The target is AcpXL, a bacterial acyl carrier protein. Its site spans helices and adjoining loops, mixing acidic and hydrophobic side chains.

Target sequence: MAQQVEPQVLALLERYNPKKIEVTRETALGDDLNIDSVAAMDVVMEIEDMFEIDVPINQVADLRTVGDLVDLVRRQVEKD

Starting antibody Fv: VH: QVQLVESGGGVVQPGTSLRLSCAASGFTVSDNPMHWVRQAPGKGLEWVAIILADSGRKYYADSVKGRFTISRDNSRNTLYLQMNSLRAEDTAVYYCAKHTRDYDDNYDSRIDHWGQGTLVTVSS VL: DIQMTQSPSTLSASVGDRVTITCRASQSVDSFVAWYQQKPGKAPKLLIYKASNLESGVPLRFSGSGSGTEFTLTISSLQPDDFATYYCQQEYVGFTFGQGTKVEIK

Modelled complex:
């Protein structure tokens, strides 16, 4: 079981938070953190390395919030 | 001051290979995400591939995946596109393009510079 | 894939006209839309990024707006230099271009 998926994802996302906003599960990846396609590709790569999982880039298209991302990562970790 | 110069286009037969080059000046290729974008004659723009700045991770359009490879040579400040198993539908002007990313308060991210393109014609 | 549909495909206008081009995404792309101008035989030139930010050196008569699925490029008073083809592009998931809008004289 991934011990600390949410805290680790939140810590990673701080590199994409130059405005230092409070990041919660409801935080919008696009509108609040300005995570566009290039940033998302970087985030996915870092997540794959951190958790040793595969994250299909096409599933990222359906994510709107940090909580959605955390839940996706949690599901991928639990499948392995 | 930023310049991108594509080369290596030409007329080739279907099923063959061709390598395009994009010589960059005024910035460091490995510090920026870099793109290939193509445009068939009389048609619109089609994104082809990206190579990311730090990791060098690569992503491709479905239409070219498995046939094309984006790469770079940092010592020559040059971007490449290796095109294998060429098809008639690959006929296009191929542009390289520079992606700027800032992680400041505005998080400016944009494709801000393009080369003038190199024509690839695939015909029997 | 996210599809970007521009309208109109071709637009005839006179110098001094206000021109509006629209771009519709098949799903939300938040504000991650760019607009480009392309003249025959030339590379595309960036005009607008992140829906409404004007690229440095682009004339103030160009503006962009929209978020989610619907975006517009507006030229407030068309100039002779503005007769060209215009493309929108989403940069939220992938890098999908619209099919283009040709702005012609008359």
């Amino acid at each position: 079981m991934a011990q600390q998926v949410e805290p680790q994802v939140l810590a990673l996302l701080e590199r994409y938070n130059p405005k230092k906003i409070e990041v919660t599960r409801e935080t919008a990846l696009g509108d609040d953190l300005n995570i566009d396609s290039v940033a998302a590709m970087d985030v996915v790569m870092e997540i794959e390395d951190m958790f040793e999982i595969d994250v299909p880039i096409n599933q990222v298209a359906d994510l709107r919030t940090v909580g959605d991302l955390v839940d996706l990562v949690r599901r991928q970790v639990e499948k392995d | 001051q930023v310049q991108l110069v594509e080369s290596g286009g030409g007329v080739v037969q279907p099923g063959t290979s061709l390598r395009l080059s994009c010589a960059a000046s005024g910035f460091t290729v490995s510090d920026n995400p870099m793109h290939w974008v193509r445009q068939a004659p009389g048609k619109g723009l089609e994104w082809v591939a990206i190579i990311l700045a730090d990791s060098g991770r690569k992503y491709y359009a479905d239409s070219v995946k498995g046939r094309f490879t984006i790469s770079r040579d940092n010592s020559r400040n040059t971007l490449y596109l290796q095109m294998n198993s060429l098809r008639a539908e690959d006929t296009a002007v191929y542009y390289c393009a520079k992606h700027t990313r800032d992680y400041d308060d505005n998080y400016d991210s944009r494709i801000d510079h393009w080369g003038q393109g190199t024509l690839v014609t695939v015909s029997s | 894939d996210i599809q970007m549909t521009q309208s109109p495909s071709t637009l005839s206008a006179s110098v001094g006209d206000r021109v509006t081009i629209t771009c519709r995404a098949s799903q939300s792309v938040d504000s991650f839309v760019a607009w480009y101008q392309q003249k025959p035989g030339k590379a595309p030139k960036l005009l607008i990024y992140k829906a409404s930010n004007l690229e440095s050196g682009v004339p103030l008569r160009f503006s962009g707006s929209g978020s989610g699925t619907e975006f517009t490029l507006t030229i407030s008073s068309l100039q002779p230099d503005d007769f060209a083809t215009y493309y929108c592009q989403q940069e939220y998931v992938g890098f999908t271009f619209g099919q283009g809008t040709k702005v012609e004289i008359k």

Every structure and binding outcome here is computed, and none is measured. Binder residues are marked VH or VL and numbered sequentially along each chain. The starting Fv is the first running best, and mutations carry forward only where stated.

Design 1. How do VH L52Y and VH H99Q affect binding?

Result: Predicted binding suffers greatly. The binder adopts a different pose: VH Y52 lies against target A61 and D62, whereas the leucine met M41, and VH Q99 loses the histidine's contact with target V38. Either mutation could be responsible.

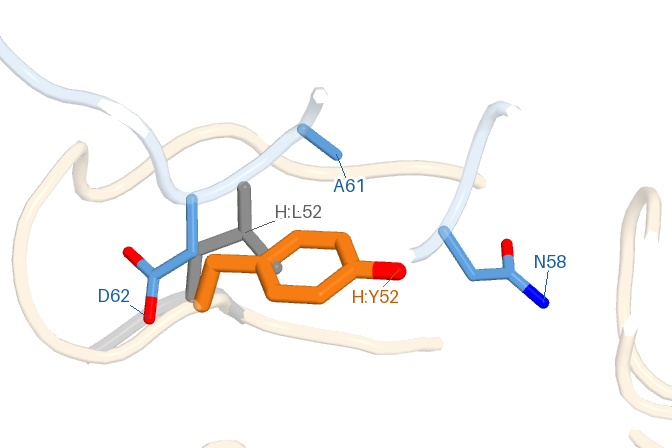
VH L52Y near target N58, A61 and D62, with the old binder laid onto the new pose (old side chain gray, new orange, target blue). Throughout, dashed lines are the polar contacts of just the one model drawn; the text goes by what most predictions agree on, which may be fewer bonds.

Design 2. What happens to affinity with VL F32H and VL E91P?

Result: Predicted affinity holds steady. VL H32 loses target I35 but still covers G30, N34 and D36 and hydrogen-bonds to the G30 backbone, suggesting another ring can serve here. VL P91 keeps the backbone hydrogen bond to target S37.

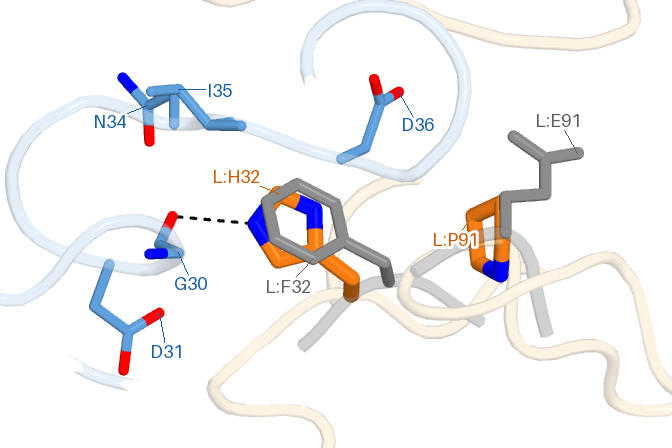
VL F32H and E91P near target G30, N34 and D36.

Design 3. Do VH Y103I and VL D30Y raise binding?

Result: They don't; modelled binding is flat. VH I103 gives up packing against target Y16. VL Y30 rests on target G30 and D31, shedding both a hydrogen bond and a charge repulsion with D31, effects that may cancel.

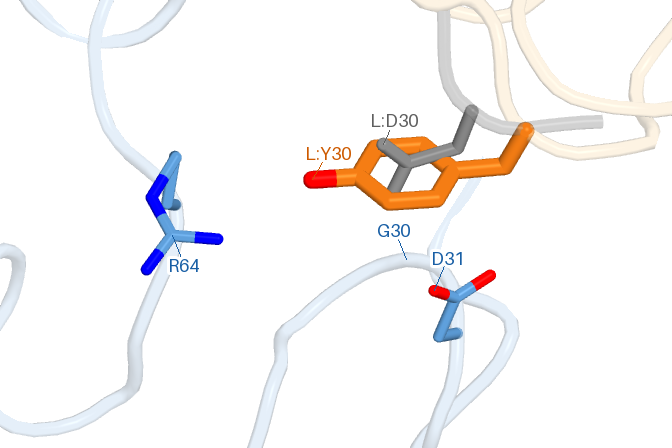
VL D30Y near target G30, D31 and R64.

Design 4. Should we expect improvement from VH L52E, VH H99N and VL D30K?

Result: No, expect a steep decline. No reliable pose emerges, so the new contacts are unknown. Placing polar groups where the binder met hydrophobic target M41 and V38 is a plausible cause.

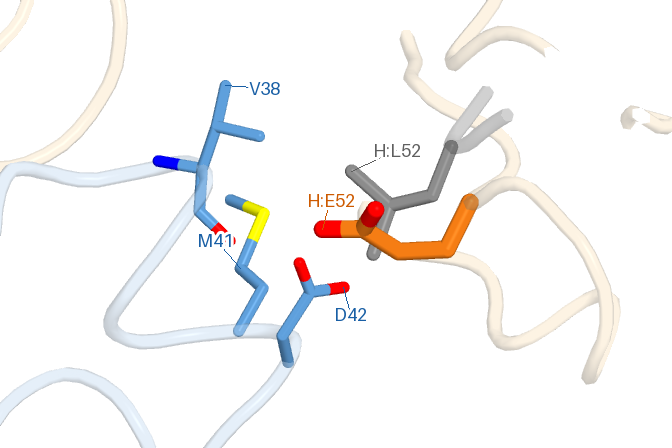
VH L52E with target V38, M41 and D42.

Design 5. If the binder carried VH R57T, would binding strengthen?

Result: No, predicted binding stays about the same. Threonine loses the salt bridge to target E48 and only grazes M45, so the arginine's contacts appear dispensable.

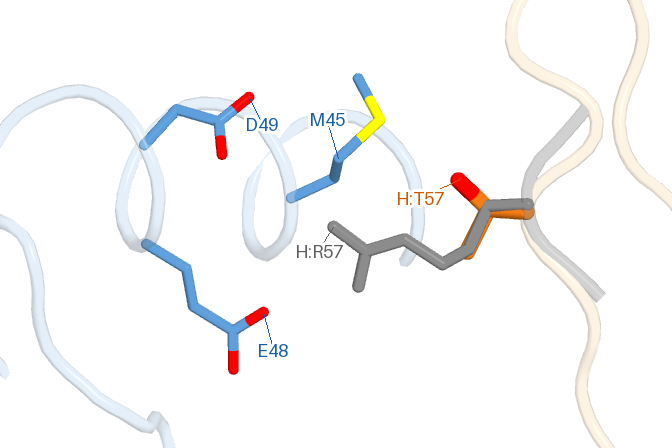
VH R57T near target M45, E48 and D49.

Design 6. What is the effect of VH L52P, VH Y59F and VL D30Y?

Result: Unfavourable; computed binding suffers. VH P52 meets target M45 instead of M41, while VH F59 stays on M41 and VL Y30 touches target D31. Since design 3 tolerates VL D30Y, suspicion falls on the VH changes, perhaps proline's constraint on the loop.

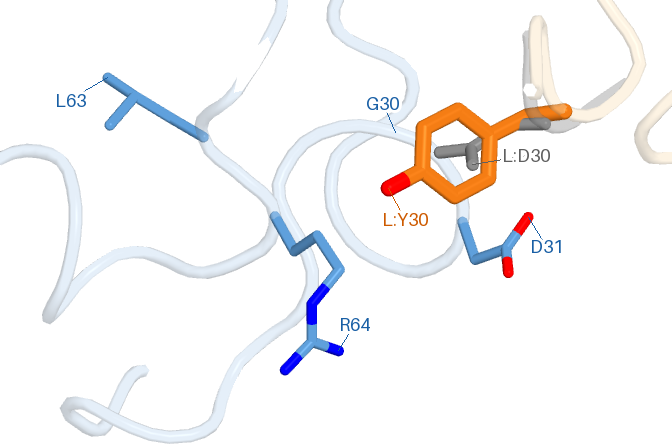
VL D30Y near target G30, D31, L63 and R64.

Design 7. What happens to affinity with VH R101Y, VH Y103W and VL G94H?

Result: Predicted affinity falls sharply. The original residues contact target V38, D42, Y16 and S37, including a salt bridge from VH R101 to D42. The variant cannot be placed reliably, so contacts cannot identify the culprit.

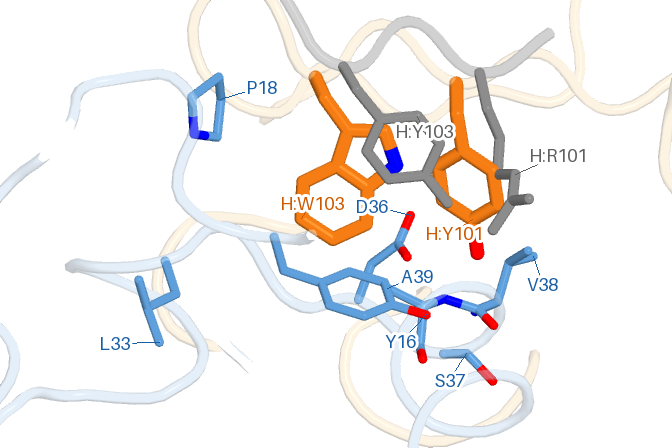
VH Y103W and R101Y, laid onto the earlier pose, near target Y16, D36 and V38.

Design 8. Does VL F32R raise binding?

Result: It doesn't; it lowers predicted binding. Arginine hydrogen-bonds to the target N34 backbone but abandons G30 and I35, and new contacts elsewhere with target A61 do not compensate. This stretch seems to suit a flat ring better than a flexible, charged chain.

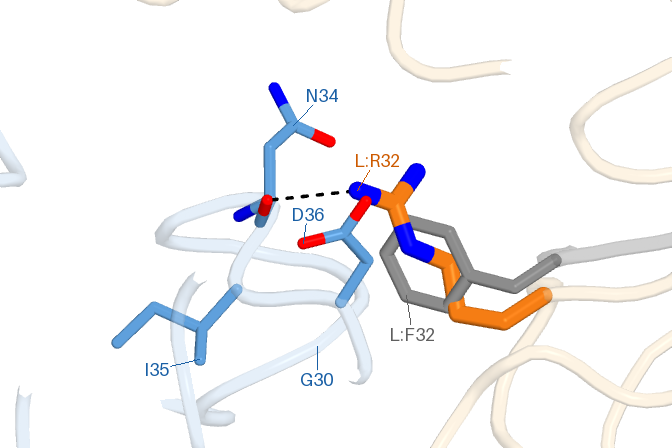
VL F32R near target G30, N34, I35 and D36.

Design 9. Should we expect improvement from VH Y59W and VH H99V?

Result: No, expect a large decline. The replaced residues sit against target M41 and V38, and the variant's pose is uncertain. A bulkier ring and a shorter, branched side chain may fit that patch poorly.

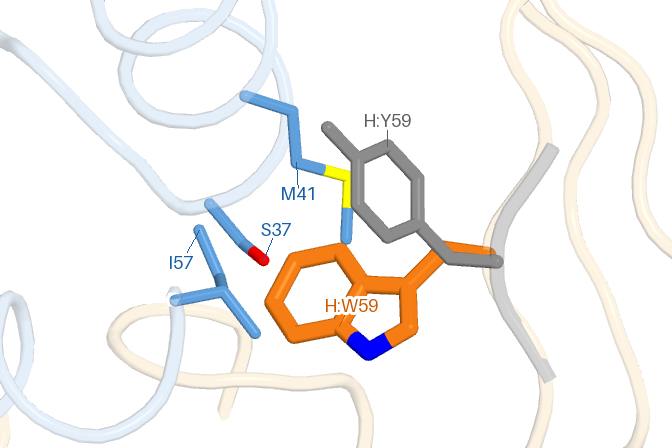
VH Y59W, laid onto the earlier pose, near target S37, M41 and I57.

Design 10. With VL E91L and VL G94L, would binding strengthen?

Result: Yes, it is predicted to strengthen, and both mutations enter the running best. Both positions keep their backbone hydrogen bonds to target S37, and VL L91 removes a negative charge beside target D36. That may help, although design 2 removes it without a net gain, so neither leucine earns sole credit.

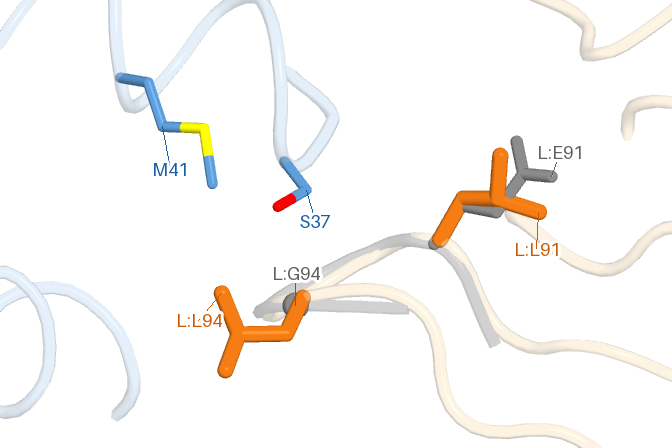
VL E91L and G94L near target S37 and M41.

Design 11. How do VH R57V, VH S109V and VL L91V affect binding?

Result: Modelled binding suffers badly. VH V57 loses the target E48 salt bridge, a loss design 5 tolerates, and VL V91 keeps its backbone bond. VH V109 replaces a hydrogen bond to target D36 with nonpolar contact, possibly leaving the carboxylate unsatisfied. VH R101 also stops packing against target V38 and A39.

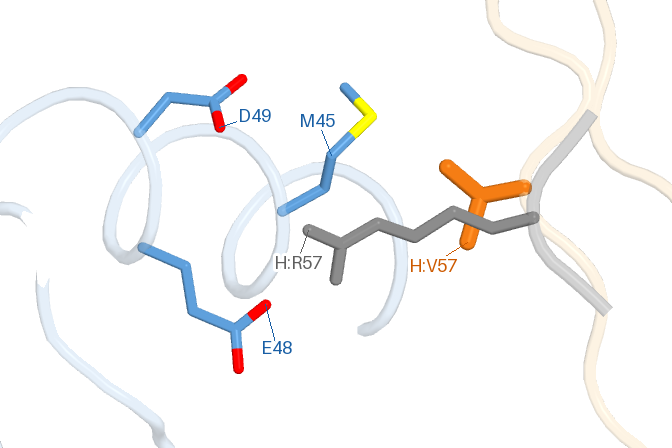
VH R57V near target M45, E48 and D49.

Design 12. What happens to affinity with VH N106L, VL D30N and VL F32A?

Result: Computed affinity drops steeply. VH L106 loses a backbone hydrogen bond to target N34, and VL N30 loses the salt bridge that the running best makes with target R64. VL A32 merely brushes target D36, probably too small to replace the ring.

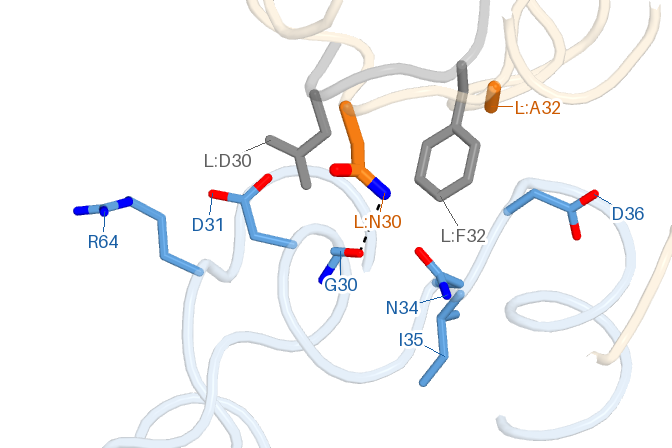
VL D30N and F32A near target G30, N34, D36 and R64.

Design 13. Do VH N106S, VL D30H and VL F32L raise binding?

Result: They don't; predicted binding is far lower. Target N34 loses hydrogen bonds from VH position 106 and VL K50, and the target R64 salt bridge disappears. VL L32 reaches only target D36, suggesting hydrophobicity alone cannot replace the ring.

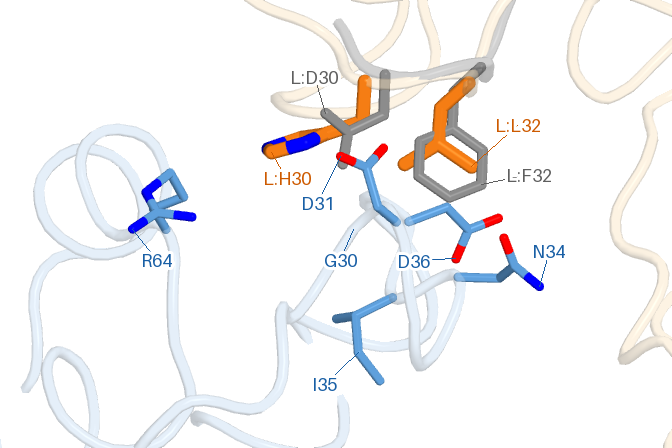
VL F32L and D30H near target D31, N34, D36 and R64.

Design 14. Should we expect improvement from VH D105P?

Result: Yes, improvement is expected, and the proline joins the running best. Both old and new residues only skim the target near P18, so contacts do not explain the gain. Proline may stiffen CDR-H3 in a useful shape.

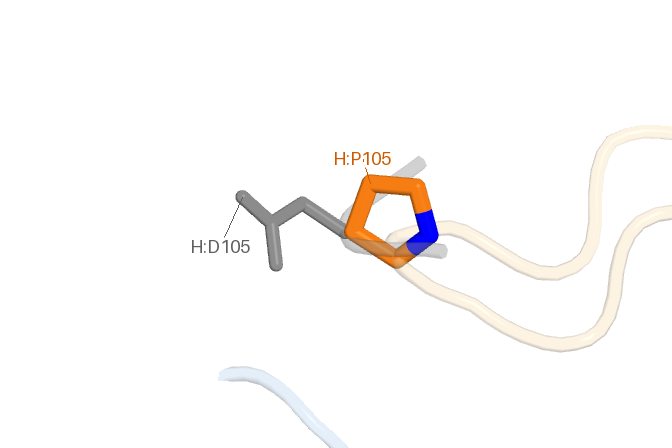
VH D105P, with no target residue close enough to draw.

Design 15. With VL D30R, VL V93I and VL L94K, would binding strengthen?

Result: No, it is predicted to weaken greatly. VL I93 and VL K94 preserve their positions' contacts, but VL R30 loses the bonds to target D31 and R64, and may repel the latter. VH N106 and VH Y107 also lose backbone hydrogen bonds to target N34.

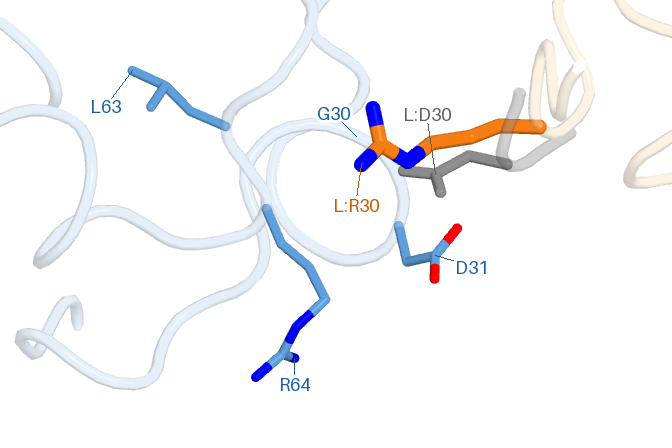
VL D30R near target G30, D31 and R64.

Design 16. What is the effect of VL D30Y, VL F32L and VL K50N?

Result: Strongly unfavourable for predicted binding. VL Y30 cannot form the salt bridge to target R64, VL L32 again meets only target D36, and VL N50 loses lysine's hydrogen bond to target N34. As in designs 12 and 13, a looser hold around N34 may contribute.

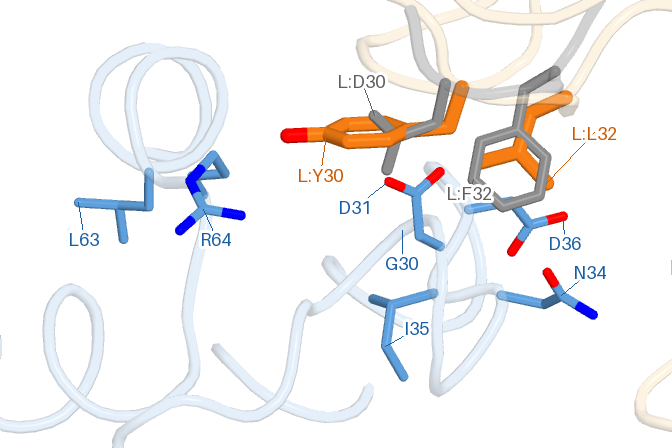
VL D30Y and F32L near target D31, N34, D36 and R64.

Design 17. What happens to affinity with VH Y103F, VL Y92K and VL V93N?

Result: Predicted affinity rises, and all three enter the running best. VL N93 stays against target A61 and adds a hydrogen bond to D62. VL K92 keeps its backbone bond to target S37 but loses the bond to L63, while VH F103 lightly touches target R15, Y16 and P18. The new hydrogen bond may explain the gain, but no mutation is tested alone.

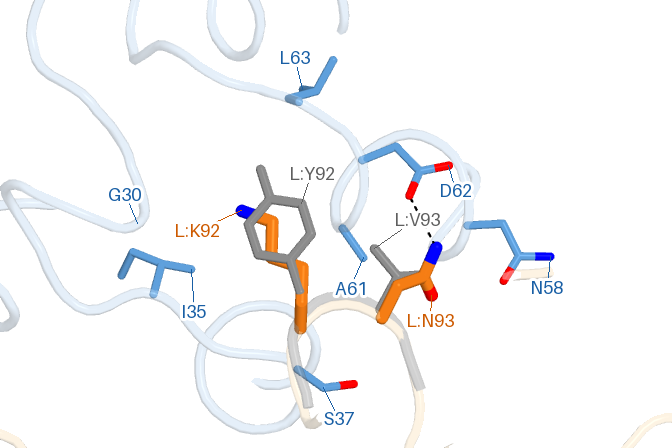
VL Y92K and V93N near target S37, A61, D62 and L63.

Design 18. Do VH R57V, VH H99L and VL D30H raise binding?

Result: They don't; modelled binding falls a long way. VH L99 still meets target V38 and VL H30 hydrogen-bonds to target D31. However, VH V57 loses the target E48 salt bridge and VL K92 loses its backbone bond to target S37. Given design 5, the S37 bond or the missing VH histidine seems the likelier cause.

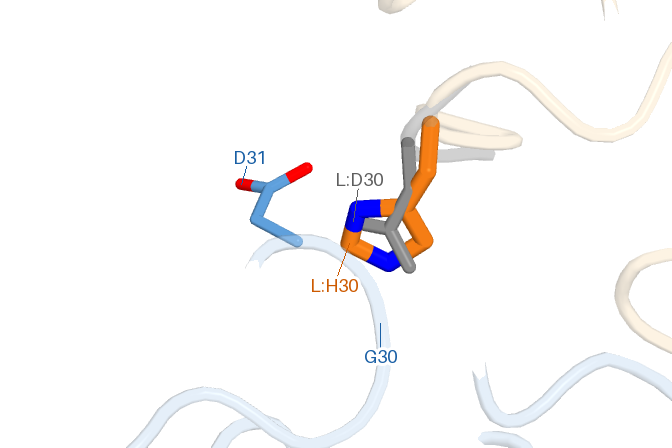
VL D30H near target G30 and D31.

The overall best is design 17, predicted to bind far better than the start, with a confidently modelled interface. It carries VH Y103F and D105P, plus VL E91L, Y92K, V93N and G94L.

Final sequence: VH: QVQLVESGGGVVQPGTSLRLSCAASGFTVSDNPMHWVRQAPGKGLEWVAIILADSGRKYYADSVKGRFTISRDNSRNTLYLQMNSLRAEDTAVYYCAKHTRDFDPNYDSRIDHWGQGTLVTVSS VL: DIQMTQSPSTLSASVGDRVTITCRASQSVDSFVAWYQQKPGKAPKLLIYKASNLESGVPLRFSGSGSGTEFTLTISSLQPDDFATYYCQQLKNLFTFGQGTKVEIK

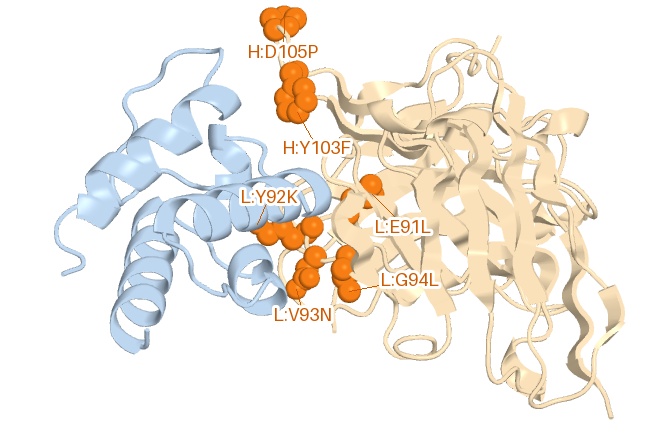
The whole final complex, target pale blue and binder pale orange, with side chains that differ from the start as orange spheres.

The predictions favour a binder that covers target V38 and M41 with hydrophobic and ring-bearing side chains: VH I50, L52, Y59 and H99, and VL F95. Beside them, VH R101 pairs with target D42. Every design replacing VH L52 or H99 fares worse, though always alongside other mutations.

Around target G30 to D36, they favour a flat ring at VL 32 and hydrogen-bond donors at VH 109 and VL 50. The backbone of VL 91, 92 and 94 holds target S37, and the preferred combination has leucines at VL 91 and 94, with asparagine at VL 93 reaching target D62. Proline at VH 105 is the only gain isolated to one mutation.

The predictions argue against arginine at VL 32 and, less directly, against aliphatic residues there or losing hydrogen bonds to target N34, D36 and S37. No design replacing VL D30 improves, despite its acidic neighbour on the target, whereas the VH R57 salt bridge can go at little predicted cost. Avoid choosing mutations by charge pairing alone.